Fitting a minibinder to a cyanobacterial HIT domain protein

The surface this binder covers is a mostly oily helical stretch and its neighbouring loops, on a HIT domain-containing protein from Cyanobacteriota. An 87-residue minibinder lies against it using its first two helices. Nothing here has been measured: every structure and outcome is a computed prediction.

The target sequence: MAFIGGNESVLVSGCLACNVLAGKVKAPGGTIYEDDYWIVEHSLVPVLLSGYLIIKLKRHCENLADLTPQEAIALGPIIRKTCLALSRVMKPAKIHVCSWGEQVQHIHFHVIPRAWDMPVGNLQLLIYLRFKKLANQLSFGKWISAEAAAAVAAKVRHEIEHL

The starting binder: MSKKEEIVIKMKKAFNKLKGEFPDPELLKELILFMAKYLQKLNDGNEEAKKILQDLADEIESGDYSREELEEKFDELMRKYLESEDQ

Backbone model:
């Protein structure tokens, strides 16, 4: 059973992010990196895109305005480490870091590696990702295997450990 | 049911689920153009079908259309794809 890294934060059972933190839901390849406040993992099965990583807050908190100063200070370094390691593993054309949070309110960031053959432009990339997800759900395209995602997670972990 | 018919059914389902996320006609146009390009990829090796699809995509890209007209263009795209000859 995985626990939030000893910070004694209360987990909310109705929150997917908290369930992953508690070990009730497993990310492919497990924890990539964590500090006192943030954890990096691969996105969950079914996997849309290899190397699509999530940086999530270890404390259940739903608004960025409610980050503590310490959490806010730690955010820059973990984003940088994650992007650097992901760049070395995937060699994408661009990495996008996005904060949304309408379905899962728990603070997290999407780390999206745009490959050289993927659409350029924010709208075109959004359309591509939305269509790919729906096409996969309709058995029209294919999900990335959990094994392939776990392999990428392991490579990113290795790169972070050797920064 | 033919492979093309299966693809058309799935494309129509995808379009109907996604079009509400793109209420602005220019955004809906971008969705349709993406789907046309995707359909062309499914027809690698069939230059007649790809040409038909590309011609309609060019028409859609160059024009100003209402949301309703764009939905009609999507239906036309699906019809022309289904009617295209196998090679």
């Amino acid at each position: 059973m995985a626990f939030i890294g000893g910070n004694e934060s209360v987990l909310v059972s109705g929150c997917l992010a908290c369930n992953v933190l508690a070990g009730k839901v497993k990310a492919p390849g497990g924890t990539i990196y964590e500090d006192d406040y943030w954890i990096v993992e691969h996105s969950l099965v079914p996997v849309l895109l290899s190397g699509y990583l999530i940086i999530k807050l270890k404390r259940h908190c739903e608004n960025l305005a409610d980050l503590t100063p310490q959490e806010a200070i730690a955010l820059g370094p973990i984003i940088r480490k994650t992007c650097l390691a992901l760049s070395r593993v995937m060699k994408p054309a661009k990495i996008h870091v996005c904060s949304w949070g309408e379905q899962v309110q728990h603070i997290h960031f999407h780390v999206i590696p745009r490959a050289w053959d993927m659409p350029v432009g924010n709208l075109q990339l959004l359309i591509y990702l939305r269509f790919k997800k729906l096409a996969n759900q309709l058995s029209f395209g294919k999900w990335i295997s959990a094994e392939a995602a776990a392999a990428v997670a392991a490579k990113v972990r290795h790169e972070i450990e050797h920064l | 049911m033919s492979k093309k018919e299966e693809i058309v059914i799935k494309m129509k389902k995808a379009f109907n689920k996604l079009k509400g996320e793109f209420p602005d006609p220019e955004l809906l146009k971008e969705l349709i153009l993406f789907m046309a390009k995707y359909l062309q990829k499914l027809n690698d090796g069939n230059e007649e079908a790809k040409k038909i699809l590309q011609d309609l995509a060019d028409e859609i890209e160059s024009g100003d259309y209402s949301r309703e007209e764009l939905e009609e263009k999507f239906d036309e795209l699906m019809r022309k794809y289904l009617e295209s000859e196998d090679q």

Each round mutates the current lead, the best design so far, and is judged against it. Mutations are always in the binder, and residues numbered above 100 belong to the target.

Round 1 tries K13A+E21R+L31I. E21 forms a salt bridge with the target's R130, while K13 grazes L138 and L31 grazes I127. Does this damage the interface?

Result: Yes, predicted binding suffers, and no reliable pose emerges. Putting a positive charge opposite R130 is a plausible cause, though the mutations are not tested separately.

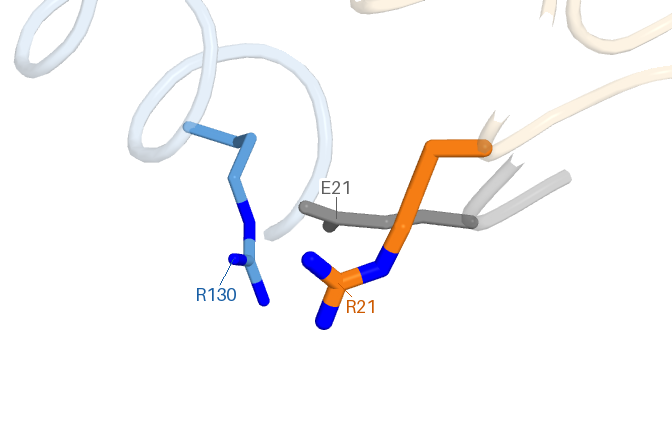
E21R beside the target's R130, with the old side chain in gray, the new one in orange and target residues in blue. Throughout, dashed lines are the polar contacts of just the one model drawn; the text goes by what most predictions agree on, which may be fewer bonds.

Round 2 is A14P+E30W+L42M. A14 rests on F131 and L134, E30 touches L123 and hydrogen bonds to Q124, and L42 meets F140. Would ordering this give a better binder?

Result: No, a far worse one is predicted, with no dependable placement. Proline may disrupt the first helix, although the bulky tryptophan or the methionine could contribute.

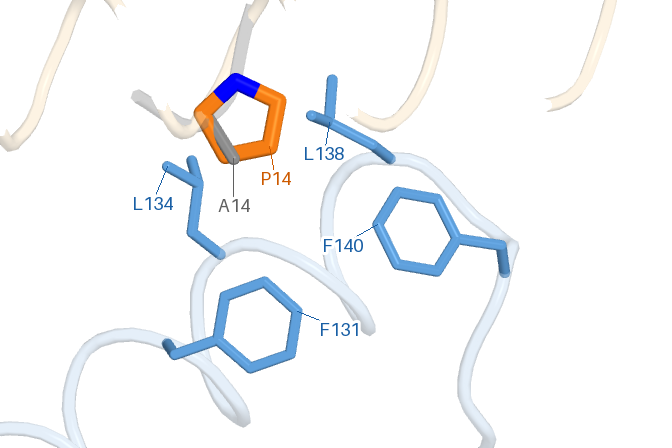
A14P with the target's F131, L134, L138 and F140.

Round 3 makes E30Q alone, removing the charge from the side chain that meets L123 and Q124. How does the bound state respond?

Result: Its predicted stability is about the same. Q30 only brushes Q124, and some packing on F131 and F140 fades. Meanwhile, L27 and L31 settle against I127, and K10 hydrogen bonds to the backbone of L138. The negative charge appears dispensable.

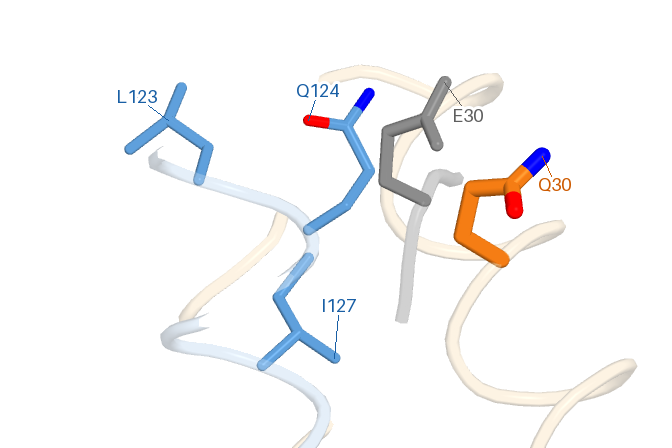
E30Q with the target's L123, Q124 and I127.

Round 4 combines F22V+L31I+Y38V. F22 lies against I127, which L31 just reaches, and Y38 spans F131 and F140. Is the interface harmed?

Result: Yes, binding is expected to suffer badly, and the pose becomes uncertain. Trading aromatic rings for short valines probably leaves hydrophobic surface uncovered, but no single mutation can be blamed.

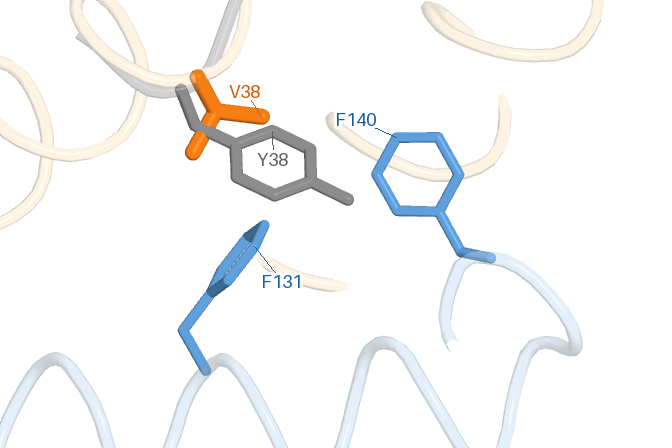
Y38V laid onto the earlier design's pose, with the target's F131 and F140.

Round 5 tests I7S+K13R+E21K. I7 contacts F140, K13 skims L138, and E21 pairs with R130. Is this a better binder to order?

Result: No, it is predicted to be worse. R13 now leans on L138, but S7 hardly reaches F140, K21 puts a like charge near R130, and E30 loses its contacts. Repulsion and thinner packing could both matter.

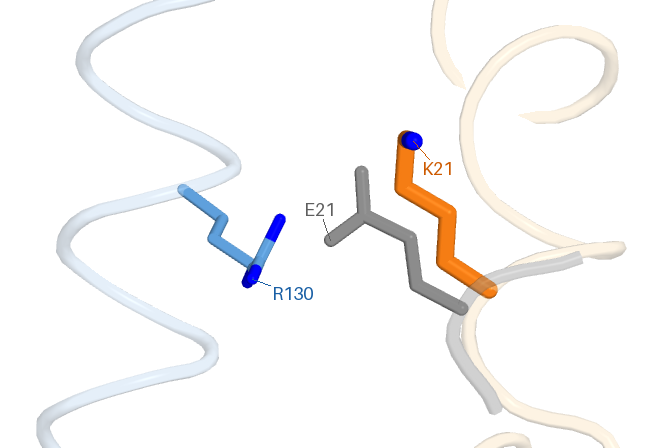
E21K beside the target's R130.

Round 6 changes one residue, L18Y. The leucine nestles among the target's R130, F131 and L134. What happens to the bound state?

Result: It is strongly destabilised in the prediction, leaving no trustworthy pose. Tyrosine is longer, flatter and polar at its tip, so it probably fits poorly in a space that suits leucine.

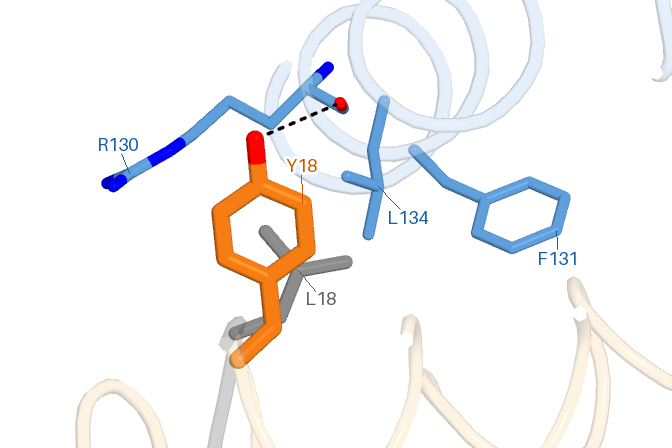
L18Y with the target's R130, F131 and L134.

Round 7 pairs M11L+A14G. M11 sits against F140, and A14 against F131 and L134. Does the interface take damage?

Result: Yes, predicted binding falls sharply, and the binder cannot be placed with confidence. Glycine removes a packing methyl group and tends to loosen helices, while leucine lacks methionine's reach. Either could be responsible.

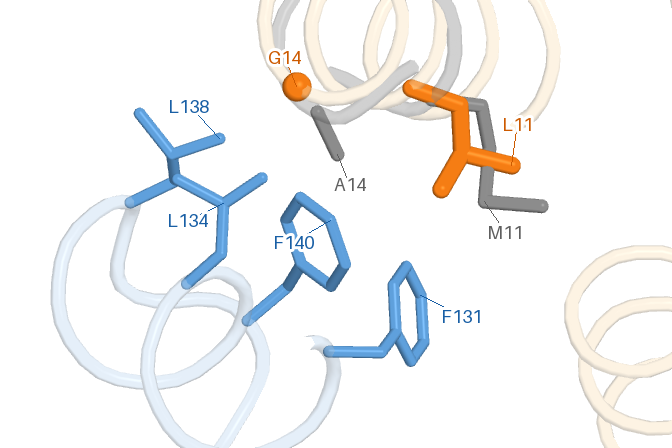
M11L+A14G with the target's F131, L134, L138 and F140.

Round 8 is E21S, which puts a small neutral side chain in place of the salt bridge partner of R130. Would this be an upgrade?

Result: No, a worse binder is predicted. S21 hydrogen bonds to R130, and K10 and Y38 gain hydrogen bonds to the target backbone, but I7 and E30 lose their contacts. Alongside the arginine and lysine variants, this suggests that the negative charge at 21 matters.

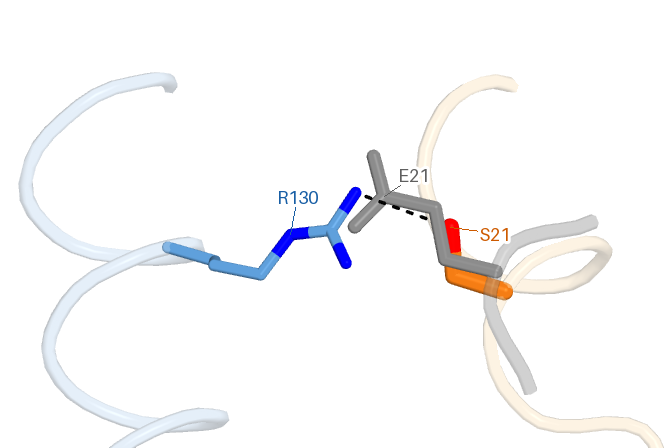
E21S beside the target's R130.

Round 9 introduces L18K+L42R. L18 touches R130, F131 and L134, and L42 touches F140. How is the bound state affected?

Result: It is predicted to be much less stable, with no convincing pose. Both mutations bring positive charge to hydrophobic contacts, and K18 would also sit near R130, which may add repulsion.

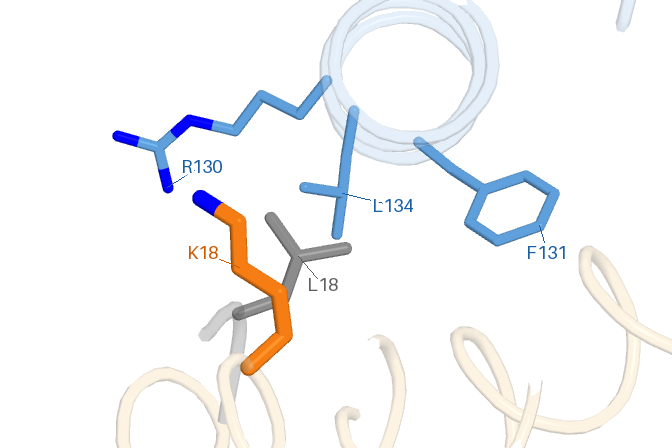
L18K with the target's R130, F131 and L134.

Round 10 tries K17I, replacing a lysine that lies along the target's L134. Does this hurt the interface?

Result: No, predicted binding benefits, and this becomes the current lead. I17 keeps the L134 contact, and a fully hydrophobic side chain plausibly suits a leucine partner better. The contacts alone don't explain the gain, since I7 and L42 slip off F140 and A14 off F131.

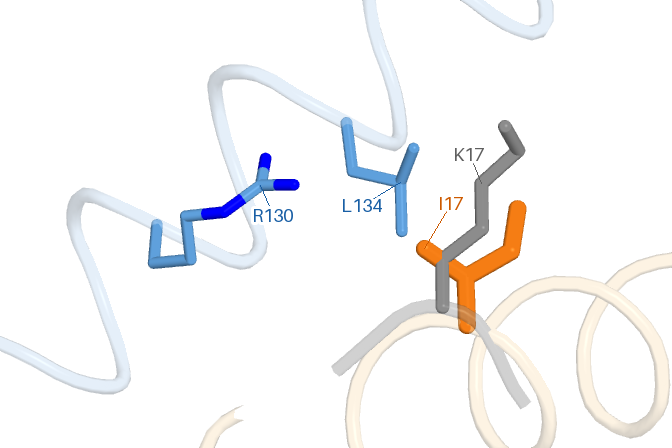
K17I with the target's R130 and L134.

Round 11 adds K10E+L18A+E30D to that lead. K10 rests on F140, L18 sits among R130, F131 and L134, and E30 meets L123 and Q124. Would ordering it bring an improvement?

Result: No, the predicted binder is far worse and has no reliable pose. Alanine probably leaves a gap at 18, although the charge reversal at 10 and the shorter acid at 30 may share the blame.

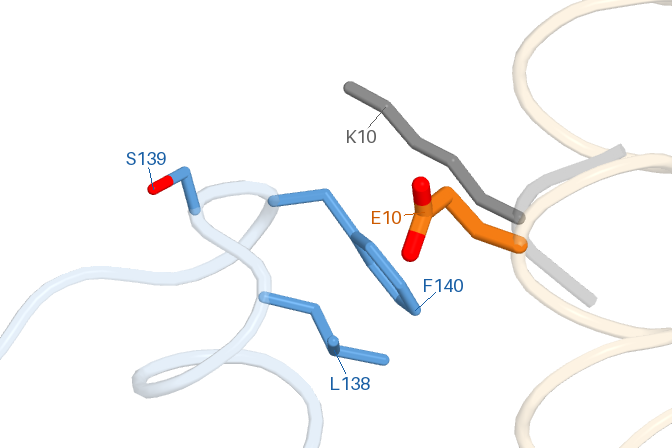
K10E laid onto the earlier design's pose, with the target's L138, S139 and F140.

Round 12 tests E26Y+L27G+E30Q. E26 has no lasting target contact, L27 touches L123, and E30 meets both L123 and Q124. What is the effect on the bound state?

Result: It is predicted to be stabilised, and all three mutations join the current lead. Y26 and F22 now lie against L123, G27 only skims L123 and I127, and Q30 keeps the glutamate's contacts. E30Q was neutral on the starting design, so the gain may come from tyrosine taking over L123 as glycine makes room.

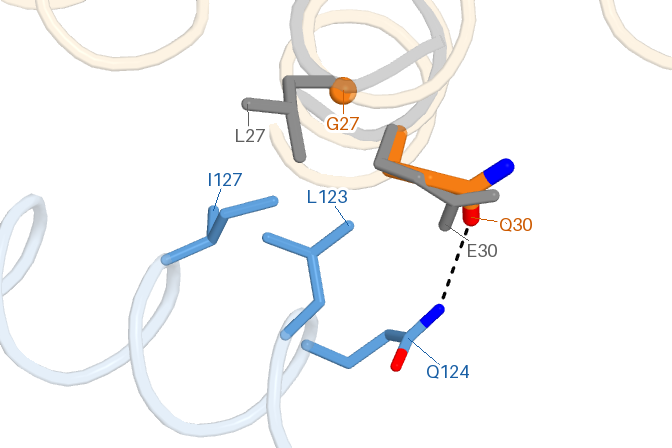
E30Q and L27G with the target's L123, Q124 and I127.

Round 13 makes A14V+F34I. In the current lead, A14 contacts L134, while F34 covers I127, Y128 and F131. Is the interface worse for it?

Result: No, binding is expected to improve, and both mutations are carried forward. V14 reaches F131 and F140 as well as L134, and I34 adds P119 to its partners. Y26 takes over the hydrogen bond to Q124 from Q30, and K10 bonds to the backbone of L138. The branched side chains seem to fill this surface better, though their shares are unknown.

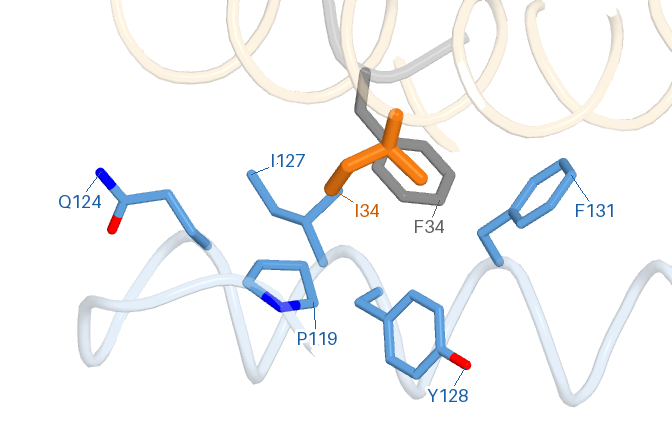
F34I with the target's P119, Q124, I127, Y128 and F131.

Round 14 is I7M+E71D. I7 touches F140 again in the current lead, while E71, in the binder's fourth helix, makes no regular target contact. Is this a better design to order?

Result: No, it is predicted to be about equivalent, so the lead stays. M7 keeps the F140 contact and D71 stays clear of the target, though K10 loses its backbone hydrogen bond. Position 7 appears to accept either hydrophobic side chain.

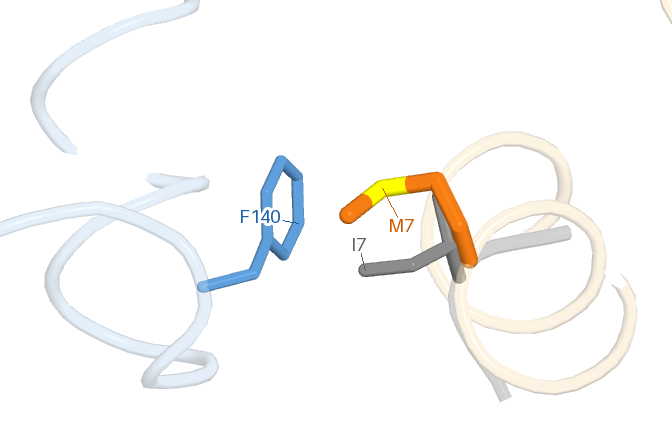
I7M beside the target's F140.

Round 15 combines G27F+K37R+Y38A. G27 skims L123 and I127, and K37 grazes D117. Y38 covers F131 and F140 and hydrogen bonds to the F140 backbone. How does the bound state fare?

Result: It is destabilised in the prediction. F27 meets L123 and R37 brushes D117 and P119, but A38 retains only F131. V14 also loses F140, and F22 loses L123. Removing the tyrosine is a likely cost, and crowding by F27 may be another.

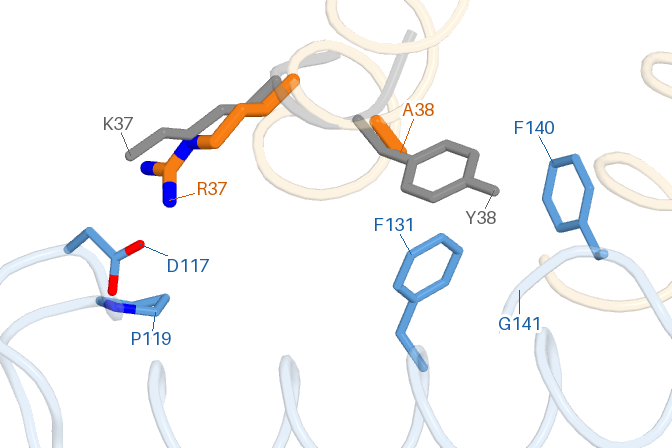
Y38A and K37R with the target's D117, P119, F131, F140 and G141.

Round 16 tries K10R+I17A+L18S. K10 lies on F140 and bonds to the backbone of L138, I17 touches L134, and L18 meets R130, F131 and L134. Does this damage the interface?

Result: Yes, predicted binding suffers greatly. R10 keeps F140 and moves its hydrogen bond to the backbone of S139, and A17 still meets L134, but S18 is left just grazing L134. The lost leucine packing is the likeliest cause, in line with the other variants at 18.

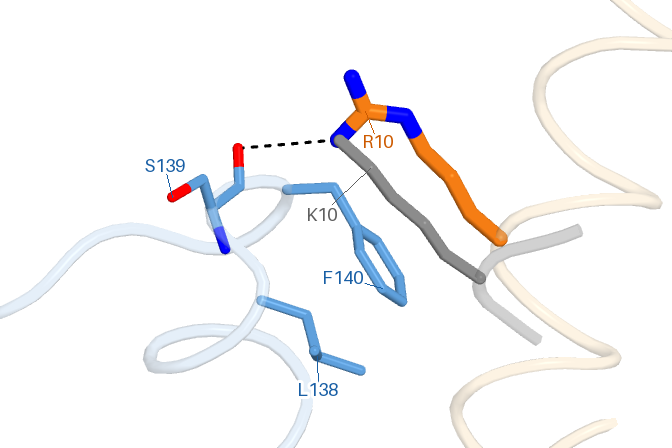
K10R with the target's L138, S139 and F140.

The best design overall comes from round 13 and carries A14V+K17I+E26Y+L27G+E30Q+F34I. It is predicted to bind far better than the starting binder, with a confidently modelled interface.

Its sequence: MSKKEEIVIKMKKVFNILKGEFPDPYGLKQLILIMAKYLQKLNDGNEEAKKILQDLADEIESGDYSREELEEKFDELMRKYLESEDQ

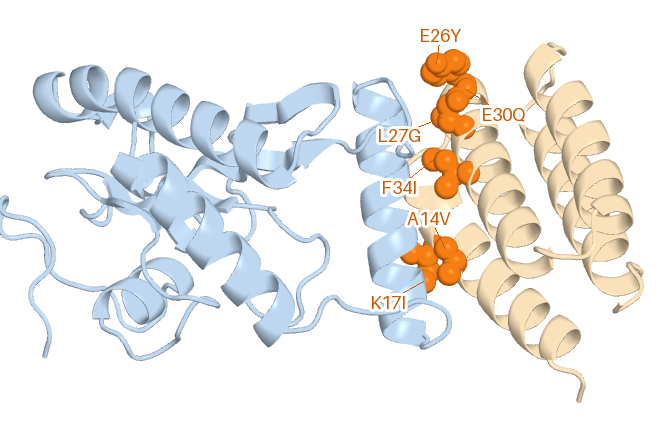
The final complex, with the target in pale blue, the binder in pale orange and side chains that differ from the start as orange spheres.

What does this target want from a binder? The predictions favor closely fitted hydrophobic side chains over its F131, L134 and F140. Keep leucine at binder position 18, with valine at 14, isoleucine at 17, methionine at 11, and isoleucine or methionine at 7. Tyrosine at 38 offers both a ring for packing and a hydrogen bond to the target backbone, and K10 plays a similar double role.

Around the target's L123, Q124 and I127, the favored arrangement is F22, Y26 with glycine beside it, and isoleucine at 34, with glutamine acceptable at 30. Several of these arrived together, so they are best treated as a set. Opposite R130, the predictions favor glutamate at 21.

They argue against a neutral or positive residue at 21 and against bulky, tiny or charged replacements at 18. On evidence from combined mutations only, they also discourage proline or glycine at 14 and small side chains at 38.